# Substitutions in a nanobody against a Listeriaceae minor capsid protein

Our target was a minor capsid protein from Listeriaceae.

Target sequence: MIQRRLLIHNVEYKEYIPKSAYGEEWEEPVPVNRVRVQPVNRVVKTSNGDDIQSSTLIFIDRINSSPAFRPSEKSIFIFDNREYNVVSVDEVYTRGSNVHHWEVYCN

Starting nanobody, numbered sequentially along its chain: QVQLQESGGGLVQPGGSLRLSCAASGFTDDVAPLSWVRQAPGEGREWVSSIFPLDGTIFYAKSVKGRFTIARDNVKNTLYLLMDSLKSDDTAVYYCAKSKSIGGARADSWGQGTQVTVSS

Backbone model:
């Protein structure tokens, strides 16, 4: 588990809603507590195979984050009055078969 | 294979109460939330509430917060929605869903639904 003293940020999350009518919508914001938000400078690959610059990395821990969950691509995190688009999510494992934490790359 | 079956719907007067149940089986994922989603006639599906199995975190849509209560009985593998102070706008088919995402919009599994009708 990532220790709680490192998970010092609380954010809001808006789940992306795919629409058949070509419109894009998001669910209303919900709180996601005890995460870590930090800068990153990395090109990441989306599920469609696109290369996208990521400037922000968010850690969500299986044990200490609330809720512990896997964010969806195109969803939005809100932190410090700024919006961050989820471009990719890595599931990180250590010794067990359960996910240890999620690394969420945003731009 | 996940199987979901909703029950407990019916006709109720405004201000009334109902309890919906969702019998669930075949769950192997302990992370993905369980959700209630509803669909009014001629409308898209609207997320109502979710519960996360790992830590019990619960979210409600603004339209139902303070009136609805989601609950889970892990022994019986049953998800509940307690609905109080029902309004005509709550008329819909209610579905339970197992979803990889919070809002239930991308649910992997759906029940058949149960009709809730709040008389005008």
């Amino acid at each position: 588990m990532i220790q709680r003293r490192l998970l010092i940020h609380n954010v809001e999350y808006k789940e992306y809603i795919p629409k058949s009518a070509y419109g894009e919508e998001w669910e209303e914001p919900v709180p996601v507590n005890r995460v870590r938000v930090q800068p990153v400078n990395r090109v990441v690959k989306t599920s469609n195979g696109d290369d996208i610059q990521s400037s922000t990395l968010i850690f969500i821990d299986r044990i200490n984050s609330s809720p512990a969950f896997r964010p969806s691509e195109k969803s939005i995190f809100i932190f410090d009055n700024r919006e961050y688009n989820v471009v990719s999510v890595d599931e990180v494992y250590t010794r067990g078969s359960n996910v240890h934490h999620w690394e969420v790359y945003c731009n | 294979q996940v199987q979901l079956q909703e029950s407990g719907g019916g006709l109720v007067q405004p201000g009334g109460s109902l309890r919906l149940s969702c019998a669930a089986s075949g769950f192997t994922d302990d992370v993905a939330p369980l959700s209630w989603v509803r669909q009014a006639p001629g409308e898209g599906r609207e997320w109502v509430s979710s519960i996360f199995p790992l830590d019990g975190t619960i979210f409600y849509a603004k339209s139902v917060k303070g009136r609805f209560t989601i609950a889970r009985d892990n022994v019986k593998n049953t998800l509940y929605l307690l609905m109080d102070s029902l309004k005509s706008d709550d008329t819909a088919v209610y579905y339970c869903a197992k979803s990889k995402s919070i809002g239930g919009a991308r649910a992997d599994s759906w029940g058949q639904g149960t009709q809730v009708t709040v008389s005008s």

Every structure and binding effect here was a computed best guess, and none was measured.

## 1. Ala32→Phe

With Ala32→Phe in the binder's CDR1, the predicted hold on the target loosened. Alanine had no steady target contact, and the new complex could not be placed reliably, so contacts offered no explanation. The starting sequence remained our working design.

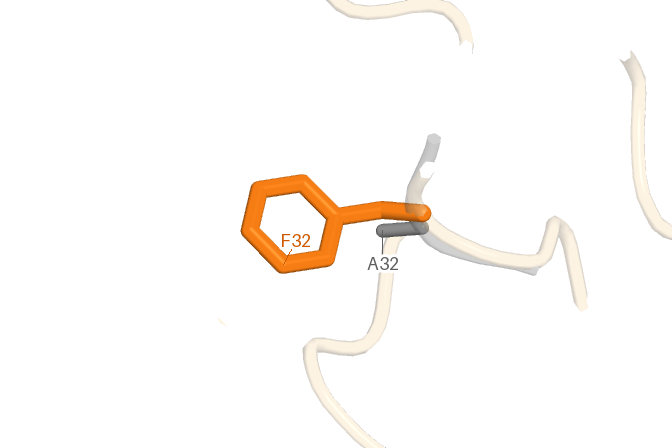
Ala32→Phe is shown with the old side chain gray and the new orange; target residues, elsewhere blue, are too distant to appear. Throughout, dashed lines are the polar contacts of just the one model drawn; only those that persist from model to model count as bonds in the text.

## 2. Phe59→Lys

Under Phe59→Lys in CDR2, the modelled interface became much weaker. The ring had rested against target Val30, Pro31 and Pro67, while lysine gave no dependable binding geometry. A charge presumably suited that nonpolar patch poorly.

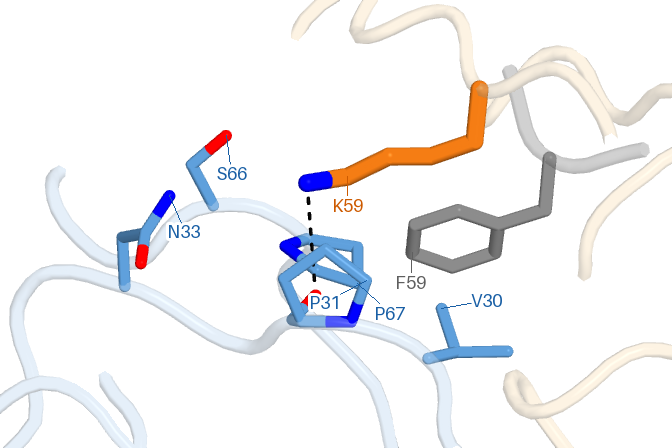
Phe59→Lys is shown with target Val30, Pro31 and Pro67.

## 3. Leu54→Trp

Relative to the working design, Leu54→Trp in CDR2 strongly disfavored predicted complex formation. Leucine had lain against target Arg62. Tryptophan left the binder's placement uncertain, perhaps because its indole was too bulky.

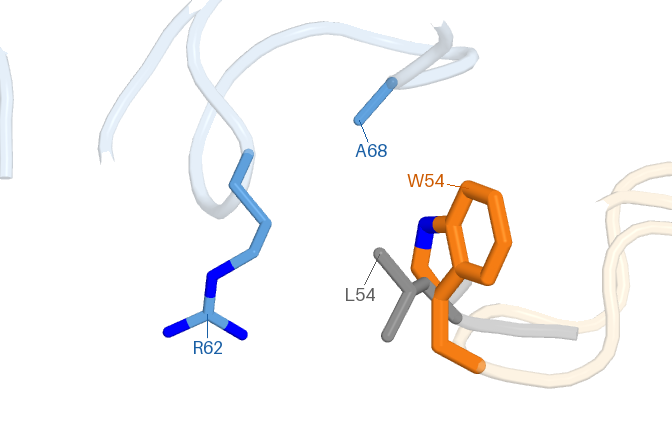
Leu54→Trp appears beside target Arg62 and Ala68.

## 4. Gly103→Gln

Gly103→Gln in CDR3 was predicted to roughly preserve affinity. Glycine had only grazed target Glu15 and Glu27; glutamine met Glu27 and Val30 and hydrogen-bonded to the Glu28 backbone. But binder Trp47 and Lys62 let go of Glu28, possibly cancelling the gain. Glycine stayed.

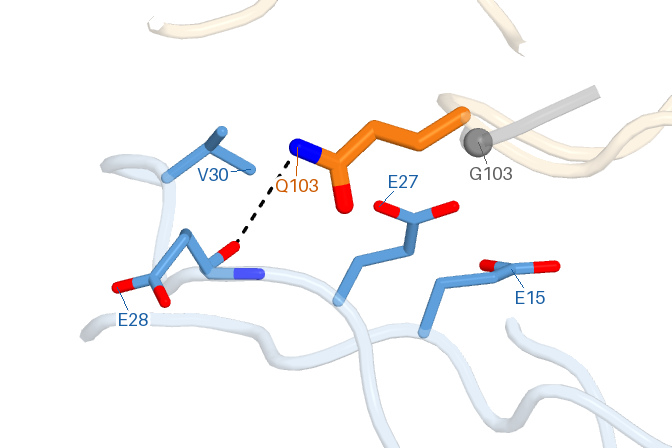
Gly103→Gln appears among target Glu15, Glu27, Glu28 and Val30.

## 5. Asp30→Leu

Next came Asp30→Leu in CDR1, a design expected to bind more weakly. Aspartate had formed a salt bridge with target Arg62. Leucine could offer no such charge, which may explain why no convincing complex emerged.

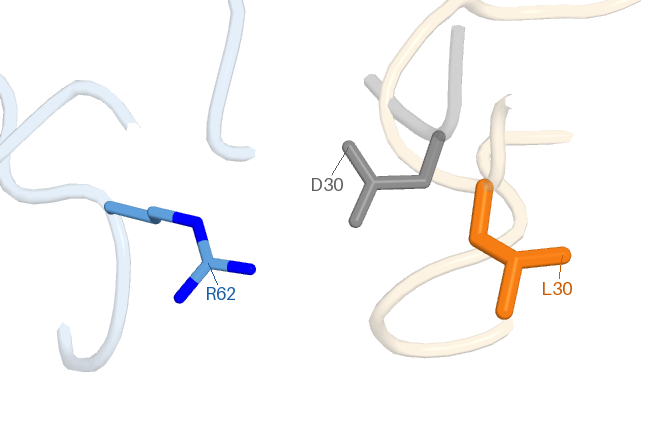
Asp30→Leu is shown beside target Arg62.

## 6. Ser101→Gly

With Ser101→Gly in CDR3, the binder was predicted to bind far better. Serine had hydrogen-bonded to target Glu15, which glycine merely brushed, and binder Ile102 lost target Phe69. So where was the gain? Binder Arg106 now formed a salt bridge with Glu15 and a hydrogen bond to the backbone of target Arg70, despite the nearby like charge. Removing serine's side chain may have freed Glu15 for this partner. Gly101 entered the working design.

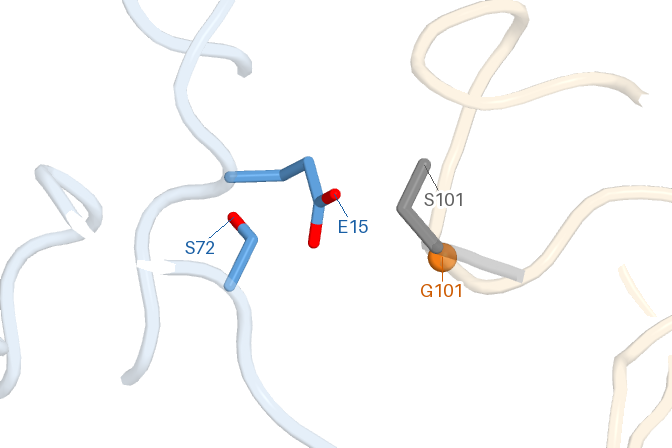
Ser101→Gly appears with target Glu15 and Ser72.

## 7. Thr57→Gln

With Thr57→Gln in CDR2, the computed grip loosened sharply. Both residues hydrogen-bonded to target Ser66 and leaned on Pro67, so the contacts did not explain the loss.

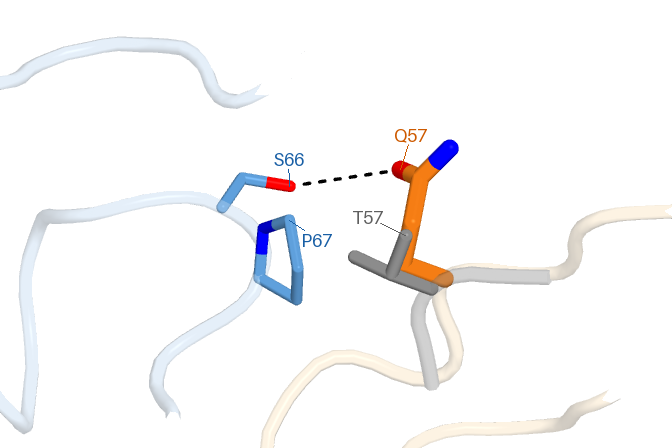
Thr57→Gln is shown beside target Ser66 and Pro67.

## 8. Arg106→Tyr

Under Arg106→Tyr in CDR3, the modelled interface stayed about as strong. Tyrosine gave up the bonds to target Glu15 and Arg70, but lay against Glu15, Tyr16, Pro18 and Ser72 and hydrogen-bonded to the Tyr16 backbone. The backbones of binder Ile102 and Gly103 also bonded to Glu15, and Ile102 replaced binder Phe52 against target Phe69. Broader contact apparently compensated for lost charge. Arginine stayed.

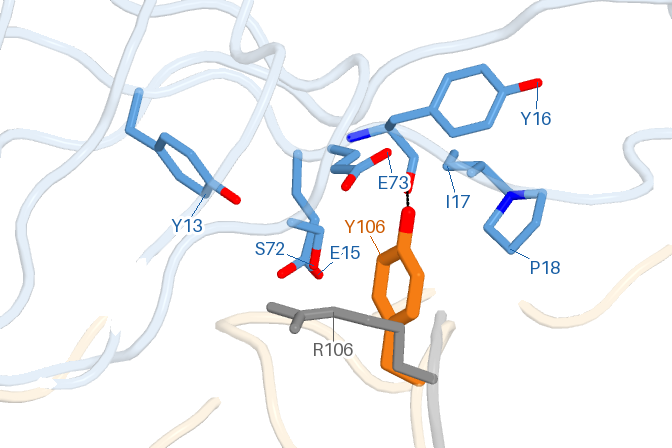
Arg106→Tyr appears among target Glu15, Tyr16, Pro18 and Ser72.

## 9. Thr57→Leu

Against the working design, Thr57→Leu heavily disfavored predicted complex formation. Threonine had engaged target Ser66 and Pro67; leucine yielded no trustworthy arrangement. Since glutamine kept the hydrogen bond and also fared badly, threonine's compact shape probably mattered.

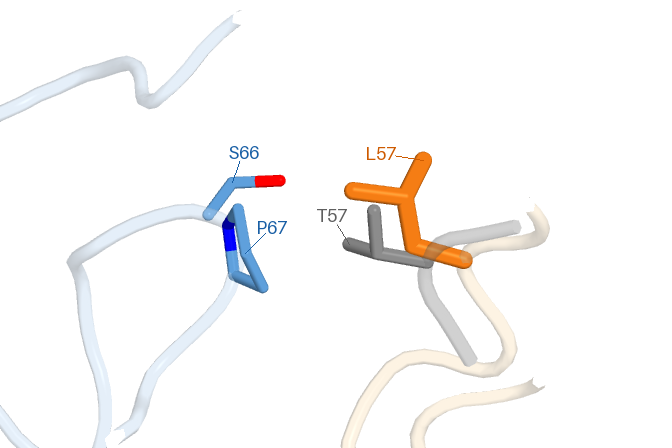
Thr57→Leu appears with target Ser66 and Pro67.

## 10. Arg106→Lys

Arg106→Lys was predicted to reduce affinity greatly. Arginine had reached target Glu15, Arg70 and Ser72, whereas lysine met only Pro18. Positive charge alone seemed unable to replace arginine's broad, hydrogen-bonding guanidinium group.

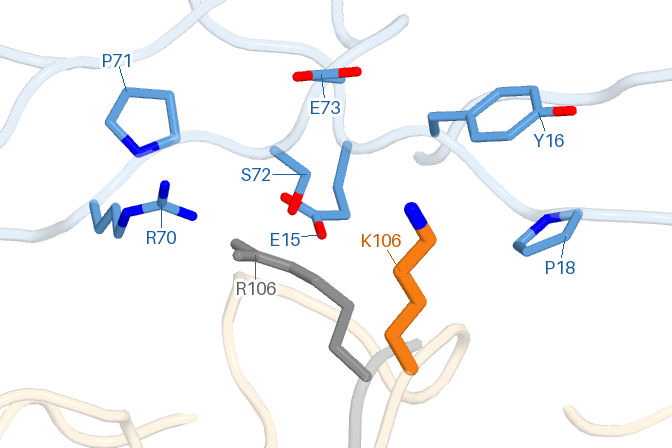
Arg106→Lys is shown with target Glu15, Pro18, Arg70 and Ser72.

## 11. Ile102→Pro

Then came Ile102→Pro in CDR3, a design expected to bind more strongly. Isoleucine had touched only target Tyr13; proline nestled against Tyr13, Val30 and Phe69. The backbones of binder Gly104 and Ala105 gained hydrogen bonds to target Glu27, although Trp47's contact and Lys62's backbone bond with target Glu28 disappeared. Proline's rigid ring may have settled the loop into a better fit. It joined Gly101 in the working design.

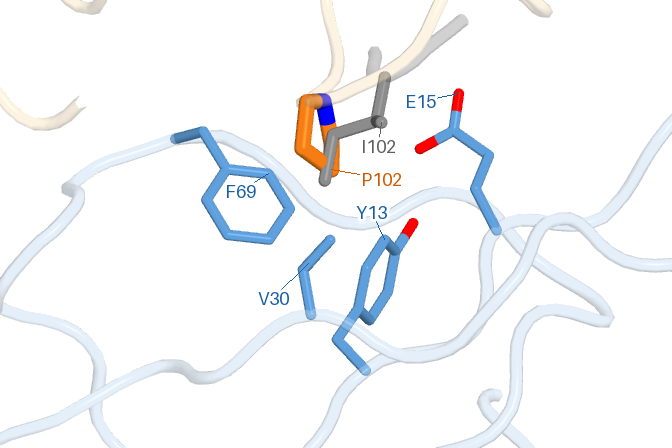
Ile102→Pro appears among target Tyr13, Glu15, Val30 and Phe69.

## 12. Gly101→Tyr

With Gly101→Tyr in place, the binder was predicted to bind far worse. Glycine had just skimmed target Glu15 and Phe69, and tyrosine left the complex ill defined. Taken with serine's result, this suggested little room for a side chain.

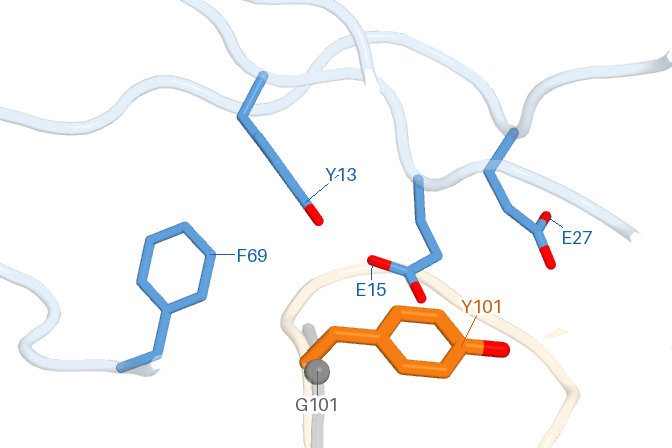
Gly101→Tyr is shown with target Tyr13, Glu15, Glu27 and Phe69.

## 13. Arg106→Lys

With Arg106→Lys, now alongside Pro102, the predicted hold loosened. Lysine again traded target Glu15, Arg70 and Ser72 for Pro18. The binder's framework regained contacts with target Glu28, but Gly104 and Ala105 lost their bonds to target Glu27, suggesting that arginine also helped position the loop.

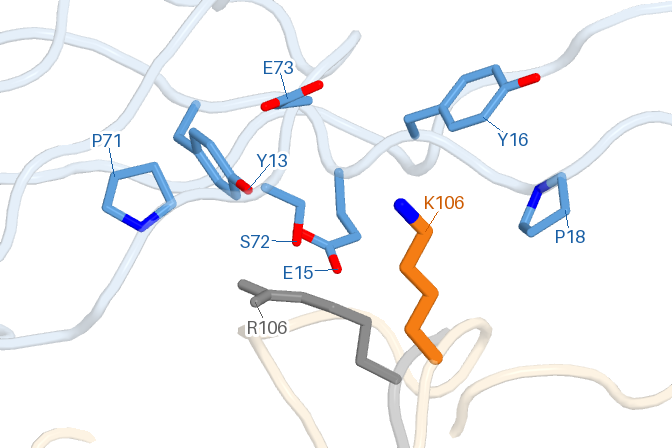
Arg106→Lys appears beside target Glu15, Pro18 and Ser72.

## 14. Phe52→Trp

Under Phe52→Trp in CDR2, the computed interface became weaker. Phenylalanine had sat against target Pro67 and Phe69. Tryptophan kept Pro67 and hydrogen-bonded to the Ala68 backbone, but lost Phe69. Binder Val31 and Leu54 also parted from target Trp102 and Arg62, respectively, as though the larger ring had pushed them away.

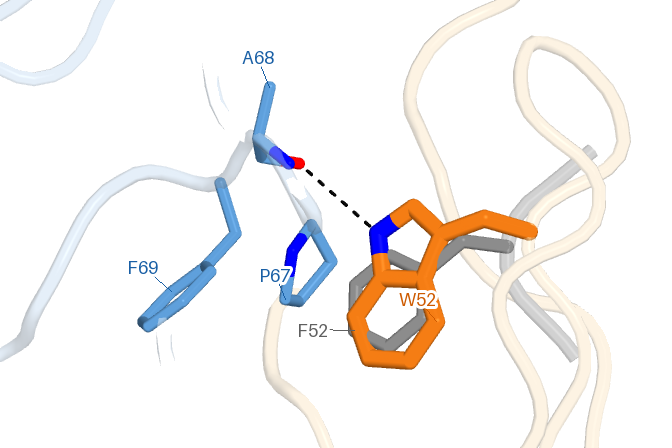
Phe52→Trp is shown with target Pro67, Ala68 and Phe69.

## 15. Gly103→Leu

Relative to the working design, Gly103→Leu left predicted complex formation about the same. Where glycine had grazed target Glu27, leucine bonded to it through the backbone and touched Glu28 and Val30 too. Binder Arg106 shifted its contacts, while Phe59 lost target Pro67 and Pro102 lost target Phe69. Gains and losses again seemed to cancel, and glycine stayed.

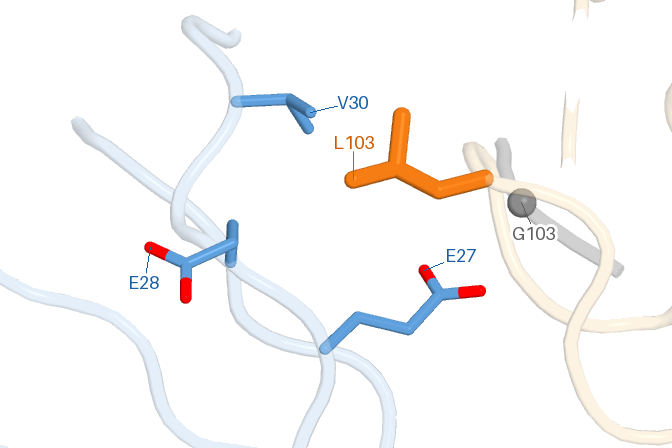
Gly103→Leu appears beside target Glu27, Glu28 and Val30.

## 16. Phe59→Ala

Phe59→Ala was predicted to cut affinity steeply. Alanine retained target Val30 but no longer reached Pro31 or Pro67. The binder gained framework contacts, yet Gly104 and Ala105 released target Glu27. Like lysine's result, this suggested a need for a large nonpolar surface.

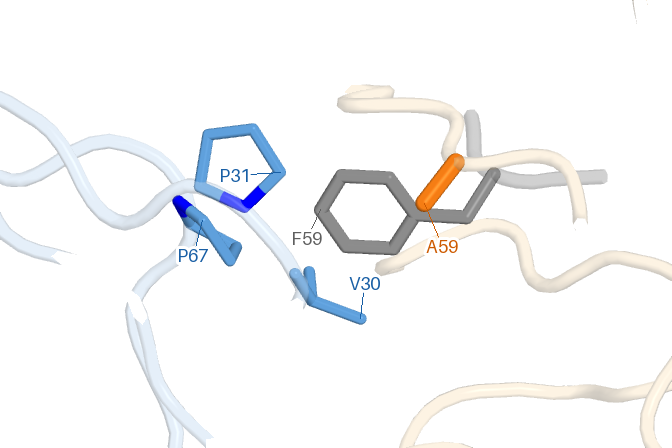
Phe59→Ala is shown with target Val30, Pro31 and Pro67.

## 17. Arg106→Asn

Arg106→Asn gave a design expected to bind more weakly. Asparagine hydrogen-bonded to target Glu15 and the Tyr16 backbone and touched Pro18, but lost the salt bridge and the Arg70 and Ser72 contacts. Binder Pro102 also left target Phe69. Spanning Glu15 and Ser72, as arginine and tyrosine did, may have been what counted.

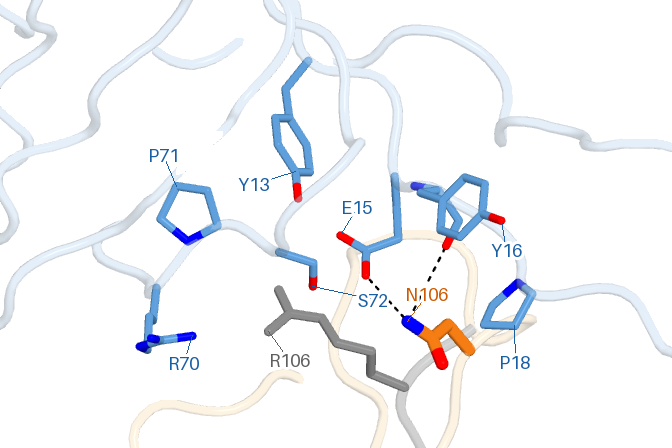
Arg106→Asn appears among target Glu15, Tyr16, Pro18 and Ser72.

## 18. Ala32→Phe

With Ala32→Phe, this time alongside Gly101 and Pro102, the binder was predicted to bind better, and the substitution was kept. Neither residue made steady target contact, but the salt bridge to target Arg62 passed from binder Asp30 to Asp29. CDR1 may have shifted, though the contacts did not explain why the outcome reversed that of design 1.

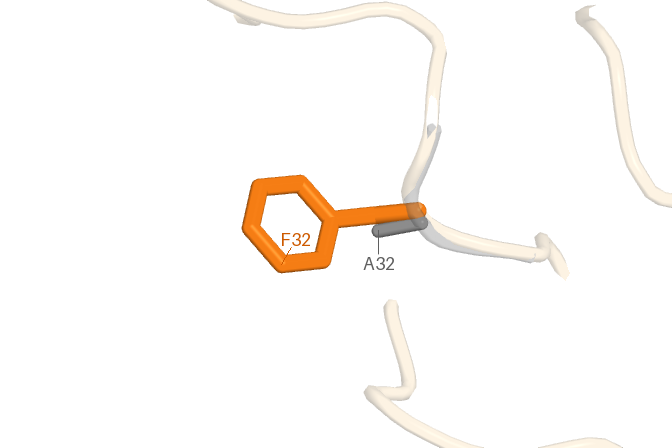
Ala32→Phe is shown with no target residue near enough to draw.

## What the predictions favored

The best design carried Ala32→Phe, Ser101→Gly and Ile102→Pro. Its interface was confidently modelled, and it was predicted to bind far better than the start.

Final sequence: QVQLQESGGGLVQPGGSLRLSCAASGFTDDVFPLSWVRQAPGEGREWVSSIFPLDGTIFYAKSVKGRFTIARDNVKNTLYLLMDSLKSDDTAVYYCAKSKGPGGARADSWGQGTQVTVSS

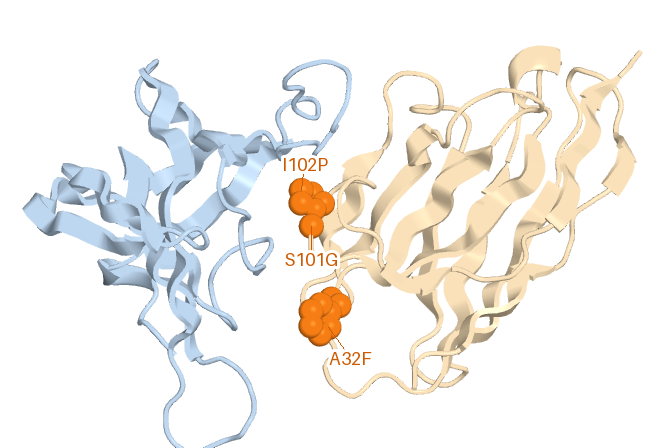
The final complex shows the target in pale blue, the binder in pale orange and the substituted side chains as orange spheres.

So what did this target want? In CDR2, the predictions favored phenylalanine at 52 and 59, against the target's nonpolar Val30, Pro31, Pro67 and Phe69. They also favored compact Thr57, which joined Asp55 in bonding to target Ser66. Target Arg62 was served by binder Leu54 and a CDR1 aspartate.

In CDR3, they favored glycine at 101, proline at 102 against target Tyr13, Val30 and Phe69, and a backbone able to bond to target Glu27. Position 106 suited arginine or tyrosine, spanning target Glu15 and Ser72, while 103 tolerated glutamine or leucine without benefit.

The predictions argued against tryptophan at 52 or 54, longer side chains at 57, losing the ring at 59, bulk at 101, lysine or asparagine at 106, and removing the acid paired with target Arg62. Phe32 helped only after CDR3 had changed, so its value depended on the design that carried it.